# Nanobody substitutions at a tryptophan-bearing site on an AraC-type domain

A loop tryptophan, followed by a serine, a lysine and an arginine, distinguishes this site on an AraC-type arabinose-binding/dimerisation domain-containing protein from a Sphingobacteriaceae bacterium. The binder is a 117-residue nanobody (VHH). All structures and effects on binding are computed, and none has been tested experimentally.

Target sequence: MNRVFMKTHLLGMPFSAVIHRFKDIEQGDAHDHPFAFTSTILHGGYIEQIFSITEEGHWHTETVHRKPGDTFRVEATCIHKIIGLPNGECYTIILPEVKVREPHFWRFNEQGISCRVWSKRIFKPYQPAVSPANQQVR

Starting nanobody: DVQLVESGGGVVQPGGSLRLSCVASGYSVDSVDSGWYRQAPGKEREKVAHINIDGNTKYADSAKGRFTISRDESKNTVYLQMNSLRPEDTAAYYCRADAWMEFDDYWGQGTLVTVSS

This is the structural model for those sequences.
Amino acid sequence: MNRVFMKTHLLGMPFSAVIHRFKDIEQGDAHDHPFAFTSTILHGGYIEQIFSITEEGHWHTETVHRKPGDTFRVEATCIHKIIGLPNGECYTIILPEVKVREPHFWRFNEQGISCRVWSKRIFKPYQPAVSPANQQVR
Amino acid sequence: DVQLVESGGGVVQPGGSLRLSCVASGYSVDSVDSGWYRQAPGKEREKVAHINIDGNTKYADSAKGRFTISRDESKNTVYLQMNSLRPEDTAAYYCRADAWMEFDDYWGQGTLVTVSS
Repeated sequence: MNRVFMKTHLLGMPFSAVIHRFKDIEQGDAHDHPFAFTSTILHGGYIEQIFSITEEGHWHTETVHRKPGDTFRVEATCIHKIIGLPNGECYTIILPEVKVREPHFWRFNEQGISCRVWSKRIFKPYQPAVSPANQQVR
Repeated sequence: DVQLVESGGGVVQPGGSLRLSCVASGYSVDSVDSGWYRQAPGKEREKVAHINIDGNTKYADSAKGRFTISRDESKNTVYLQMNSLRPEDTAAYYCRADAWMEFDDYWGQGTLVTVSS
């Protein structure tokens, strides 16, 4: 994937904004983020796959098409990967919020869910935090 | 904290060799992609070498056959072996960690390589 990161200094303020250029789809694992951010699609658009984990530890996905002009906020905990570039490339501008966590890479398959913190190589099985089980009628 | 510290730059004659080192802290070098970039005076910064988490490497045309990127997990270090150096290889060399797809990069401060007679 060819990505170009540029930091911008907004007029009169010590802000950073990040411009991403996507020329290829993501080949690696799904990931989440260190902060929530607001993204605006400037050109091209992309298709992403968003992953959700149920309280029971199952998972499902949805496919979302982001088009030029779209502006949306992404939670730090949102797990996704870019799976399509309908127009061959996409430019976005990203306005990050304050960092609140370390990002992880995620794998979802028939064997279950695993993740790793970005700074470590080894994937570990993931079990969602579970309150006492309520599968019994009570 | 993430920190990248390059070393190994210097002045060499054409045809010489240098080995650049990039010592990482705050993460394991085998958990992210790494790259070496260079910027000559008056030119844009360019990628010269890349190594992904699986160990696969990729080089700019100007570096193929002469430069080798590698890493050593035990020393948490990324290397650039530069052989058959030419005057046009003169630049500041920077290592980069691609921590994840949509987050900002980590860069070292750079090490200067000068190739001259």

Numbering is sequential along each chain rather than by an antibody scheme. Initially, the binder's CDR1 lies along the target loop from Trp118 to Arg121, while CDR3 reaches target Arg3, His31, Pro34, Phe35 and Pro103. Each candidate is made from, and compared with, the current lead, meaning the best design so far.

## W100R

The predicted verdict on W100R is improved binding. In CDR3, Trp100 rests against target Pro34 and Pro103, and its backbone hydrogen-bonds to target Arg3. Arginine only grazes target Gln27, His31 and Phe105. Binder Met101, however, leaves target Glu26 and gains target Pro103, His104 and Trp118, so the benefit may come from letting this neighbor settle differently. The candidate becomes the current lead.

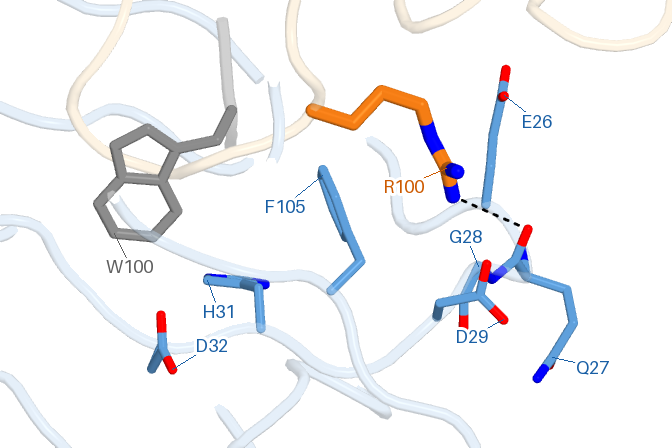
W100R near target Gln27, His31 and Phe105, with the old side chain gray, the new one orange and target residues blue. These views use one predicted model apiece and draw its polar contacts as dashes; the discussion ignores those that don't recur across predictions.

## Y27R

Y27R leaves the modeled hold on the target looser. In CDR1, Tyr27 lies against target Trp118 and Ser119, whereas arginine keeps only Trp118. The pose shifts, and binder Ser28 loses its backbone hydrogen bond with Ser119. Positive charge may be unwelcome near a target loop already carrying Lys120 and Arg121. Tyr27 stays.

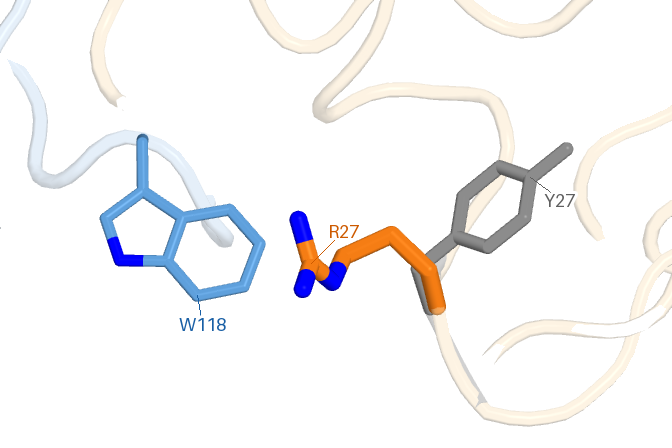
Y27R beside target Trp118, with the old binder laid onto the new pose.

## S31G+Y106P

S31G+Y106P produces much weaker predicted binding. Ser31 in CDR1 hydrogen-bonds to the backbone of target Trp118 and Ser119; glycine, lacking a hydroxyl, retains only a backbone bond to target Arg116. In CDR3, proline gives up the contact of Tyr106 with Trp118. Binder Asp54 also loses its salt bridge to target Arg121. Either substitution could be responsible, and neither is kept.

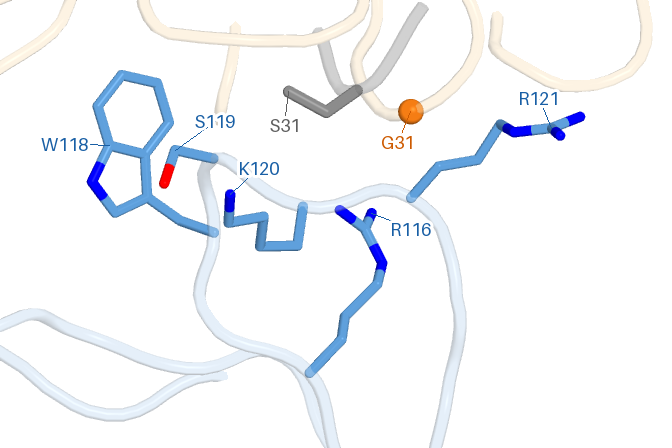
S31G beside target Arg116 and Trp118 through Arg121.

## S31H+R100L

S31H+R100L is predicted to be strongly affinity-reducing. The model gives no reliable pose, so the new contacts are unknown. Histidine may be too large for the place binder Ser31 occupies against the target loop, but the replacement of the lightly engaged binder Arg100 could also contribute. The current lead stands.

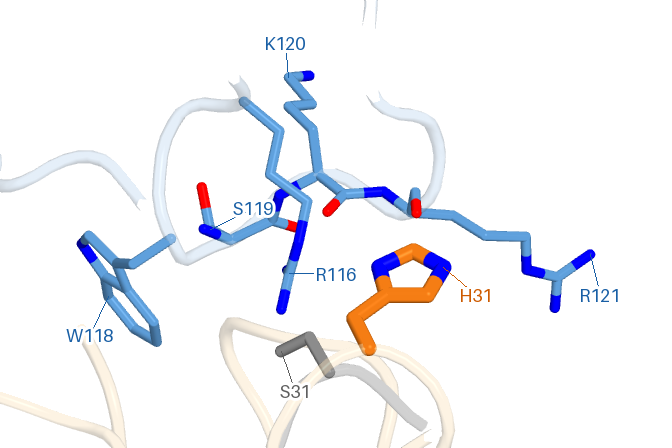
S31H with target Arg116 and Trp118 through Arg121.

## S31E+F103Y

For S31E+F103Y, the computed verdict is greatly worsened binding. Again the binder cannot be placed with confidence. Its CDR3 Phe103 had nestled among target His20, His33, Phe35, Phe37 and Ile94, a largely nonpolar setting that may not accommodate a hydroxyl. Glutamate also replaces the short binder Ser31 with a long, charged side chain. The effects cannot be separated, and both substitutions are dropped.

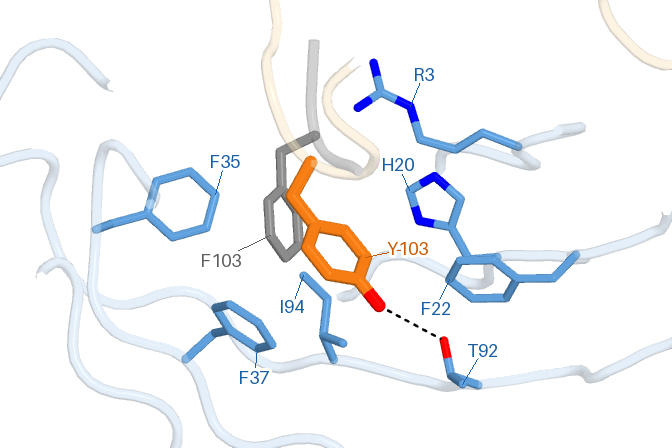
F103Y among target His20, Phe35, Phe37 and Ile94.

## S28D+D104L

With S28D+D104L, the binder's grip is expected to tighten. Asp28 in CDR1 preserves the backbone bond to target Ser119 and adds a salt bridge to target Lys120. In CDR3, Asp104 hardly reaches target Arg3 and Pro103, whereas leucine settles against target Pro103 and Trp118, although binder Met101 loses some contacts. Charge pairing and nonpolar packing are both plausible contributors. The pair enters the current lead.

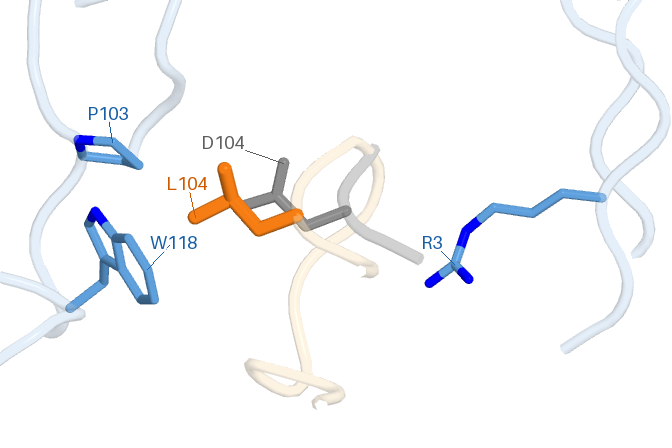
D104L with target Arg3, Pro103 and Trp118.

## G26L+D28W

G26L+D28W yields far weaker binding in the model. Binder position 26, in CDR1, remains at the fringe of the interface. Trp28 keeps the backbone bond to target Ser119 and lies against target Lys120 and Arg121, but cannot form aspartate's salt bridge. Binder Ser31 also exchanges its bonds to the Trp118 and Ser119 backbone for one to Lys120. Lost charge pairing and a disturbed loop may both matter. Neither substitution is retained.

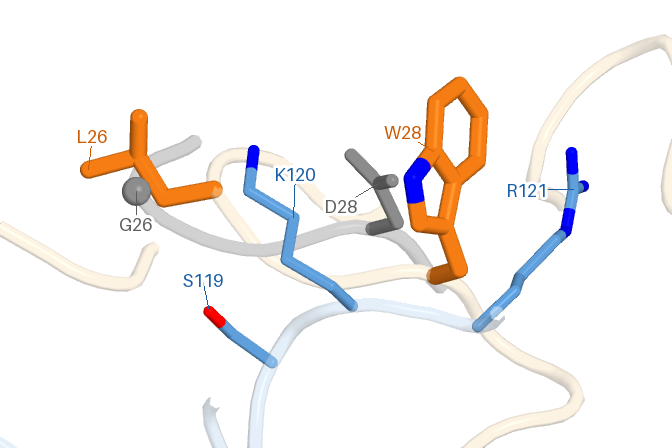
D28W and G26L beside target Ser119, Lys120 and Arg121.

## S31Y

On its own, S31Y is predicted to reduce affinity sharply. Tyrosine contacts target Arg121 but forfeits serine's hydrogen bonds to the backbone of target Trp118 and Ser119. Binder Asp28 also loses both its backbone bond and its salt bridge. This single substitution shows that position 31 matters, probably because a bulky ring pushes CDR1 out of its close fit. Ser31 remains.

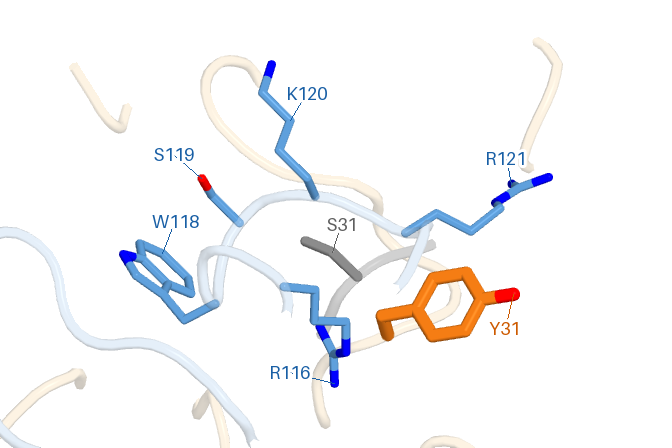
S31Y against target Arg116 and Trp118 through Arg121.

## Y27L+M101Y

Modeled binding is much worse with Y27L+M101Y. Leu27 touches target Trp118 and Ser119, as tyrosine did. The larger change is in CDR3, where Met101 lies against target His31, Pro103 and Phe105. Tyr101 keeps His31 but turns to target Pro34 and His33, hydrogen-bonding to the latter, while binder Phe103 loses target Pro34 and Phe37. This suggests crowding of Phe103, although neither substitution is isolated. The candidate is set aside.

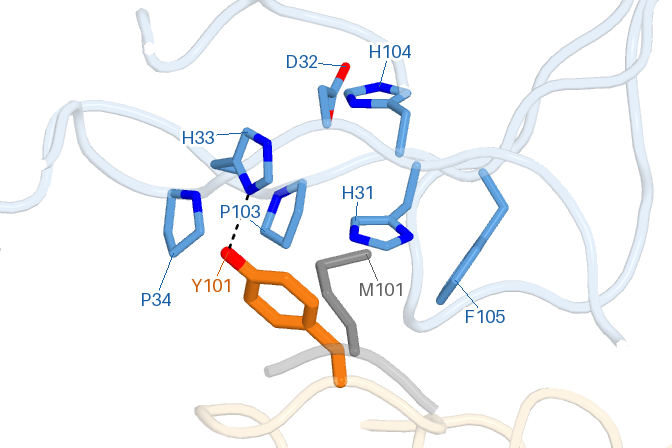
M101Y among target His31, His33, Pro34, Pro103 and Phe105.

## S31Y+D54S

S31Y+D54S loosens the predicted hold considerably. Tyr31 now hydrogen-bonds to target Arg121, but binder Asp28 again loses its links to target Ser119 and Lys120. In CDR2, serine abandons the salt bridge between Asp54 and Arg121. Because S31Y is already very damaging alone, the cost of D54S is unclear. The current lead is unchanged.

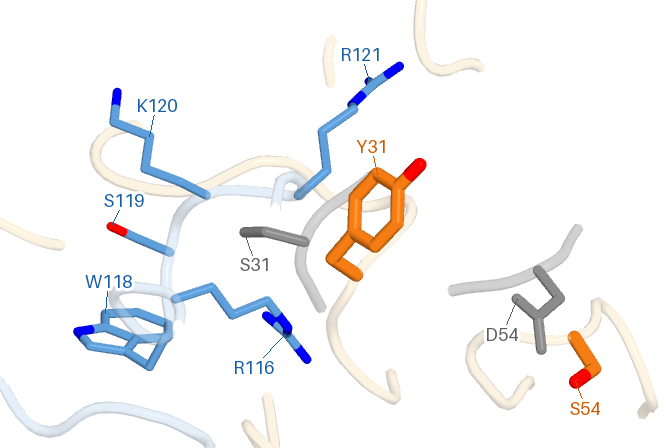
S31Y and D54S with target Arg116 and Trp118 through Arg121.

## S31L+D54M

The expected result of S31L+D54M is much weaker binding. Leu31 leans on target Lys120 and Arg121 without serine's hydrogen bonds, and Met54 makes no lasting contact where aspartate paired with Arg121. Binder Asp28 and Asp30 form salt bridges to Arg121 instead, but Asp28 parts from target Ser119 and Lys120. The new charge pairs apparently cannot replace the original fit, and the candidate is discarded.

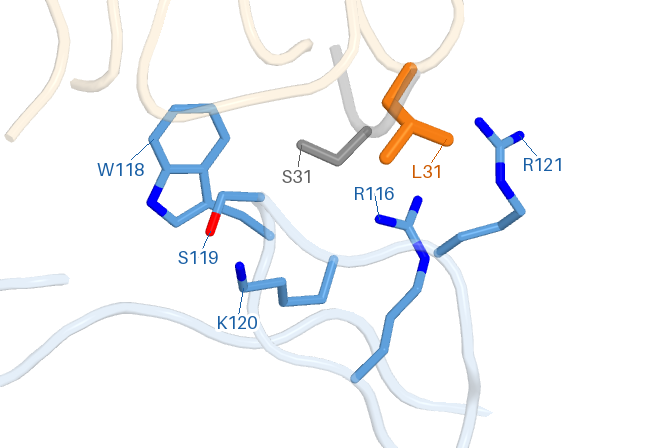
S31L beside target Arg116 and Trp118 through Arg121.

## D28Y+S31A

The model classes D28Y+S31A as affinity-reducing. Tyr28 keeps the backbone bond to target Ser119 but trades the Lys120 salt bridge for packing against Lys120 and Arg121. Ala31 only brushes the target loop, and binder Asp54 loses Arg121. The decline is smaller than in the other candidates altering position 31, perhaps because alanine is close to serine in size, though the accompanying substitutions differ. Asp28 and Ser31 stay.

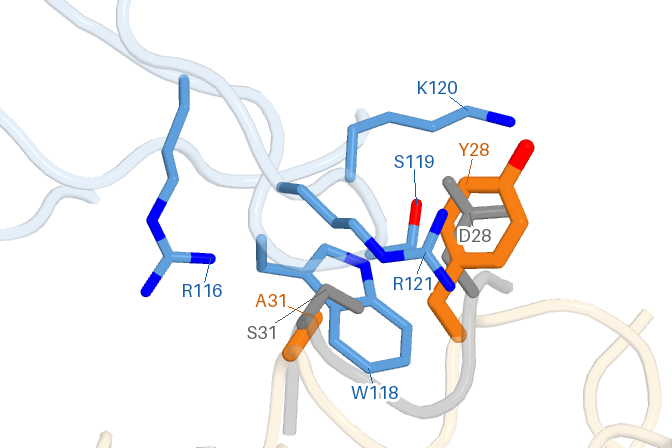
S31A and D28Y with target Arg116 and Trp118 through Arg121.

## Y27F+D105Q

Predicted binding holds about steady with Y27F+D105Q. Phe27 maintains contact with target Trp118 and Ser119, suggesting that the tyrosine hydroxyl is dispensable. In CDR3, Gln105 hydrogen-bonds to target Arg3, which aspartate scarcely reached, while binder Phe103 loses target Pro34. With no clear net gain, the pair is not adopted.

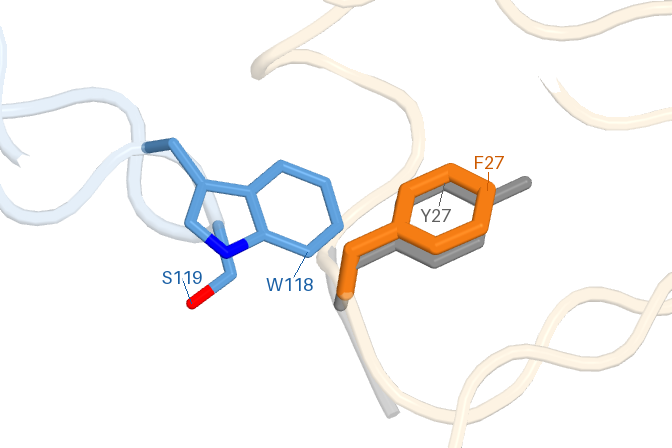
Y27F beside target Trp118 and Ser119.

## D105Y

D105Y leaves the computed hold essentially as it was. Like aspartate, tyrosine makes only glancing contact with target Arg3, and binder Phe103 loses target His20 and Pro34 without evident cost. Binder position 105 appears peripheral enough to accept quite different side chains. Asp105 is kept.

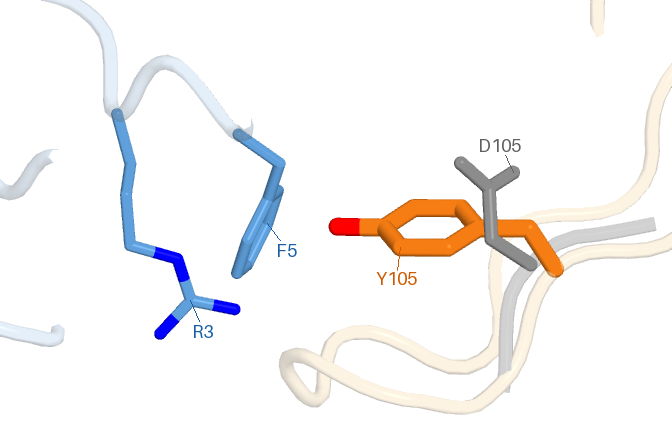
D105Y near target Arg3 and Phe5.

## E102V+L104V

E102V+L104V gives tighter predicted binding. In CDR3, Glu102 touches target His20 and hydrogen-bonds to target His31, but sits near the like charge of target Glu26. Valine removes that pairing and fits against target His31, Pro103 and Phe105. Val104 keeps target Trp118 while giving up Pro103. Relief of repulsion and new nonpolar packing could explain the gain, though neither substitution is tested alone. Both join the current lead.

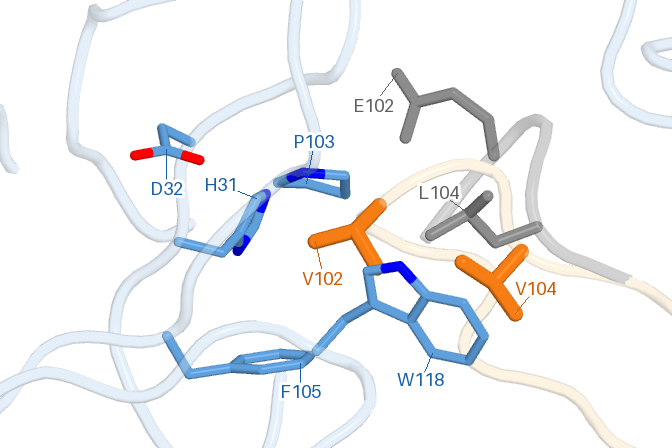
E102V and L104V with target His31, Pro103, Phe105 and Trp118, the old binder laid onto the new pose.

## Y27A

Y27A is approximately affinity-neutral in the model. Alanine still contacts target Trp118 and Ser119, so the aromatic ring seems unnecessary in this design. The earlier decline with arginine is therefore more plausibly due to its charge or shape than to loss of the ring. Tyr27 is retained.

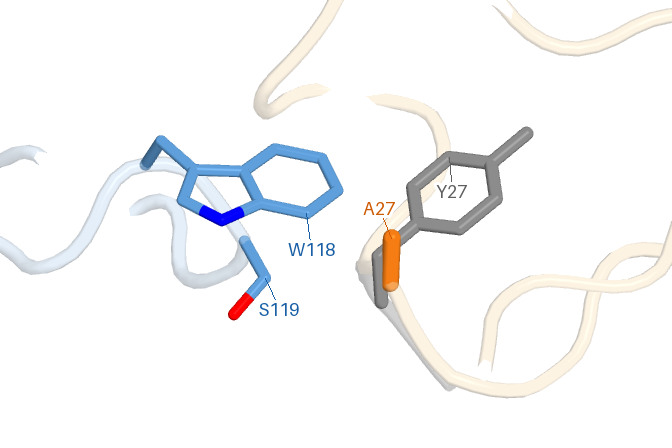
Y27A beside target Trp118 and Ser119.

## The final design

The best design overall carries S28D+W100R+E102V+D104V, with position 104 reached by way of leucine. Its modeled interface is confident, and it is predicted to bind far better than the starting nanobody.

Final nanobody: DVQLVESGGGVVQPGGSLRLSCVASGYDVDSVDSGWYRQAPGKEREKVAHINIDGNTKYADSAKGRFTISRDESKNTVYLQMNSLRPEDTAAYYCRADARMVFVDYWGQGTLVTVSS

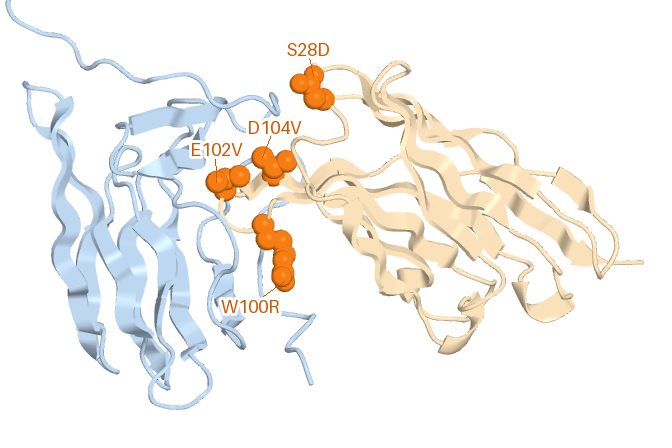
The whole final complex, with the target pale blue, the binder pale orange and side chains that differ from the start shown as orange spheres.

## What the predictions favor

Target Trp118 gathers nonpolar contacts from binder framework Val2, CDR1 Tyr27 and Val32, and CDR3 Val104 and Tyr106. Along the rest of that target loop, the predictions favor a close polar fit. Binder Ser31 supplies a small hydrogen-bonding side chain, and every candidate replacing it fares worse. Binder Asp28 and Asp54 complement target Lys120 and Arg121, although their individual contributions are not isolated.

In CDR3, the favored arrangement places Met101 and Val102 against target His31 and Phe105, and Phe103 against target Pro34 and Phe35. Arginine is preferred to tryptophan at binder position 100 despite little direct contact.

Binder position 105 is permissive, and position 27 accepts alanine or phenylalanine. The predictions argue against bulk at binder position 31 and arginine at 27. More tentatively, since the evidence comes from paired substitutions, they also disfavor aromatic residues at 28, tyrosine at 101 or 103, and an acidic residue at 102 near target Glu26.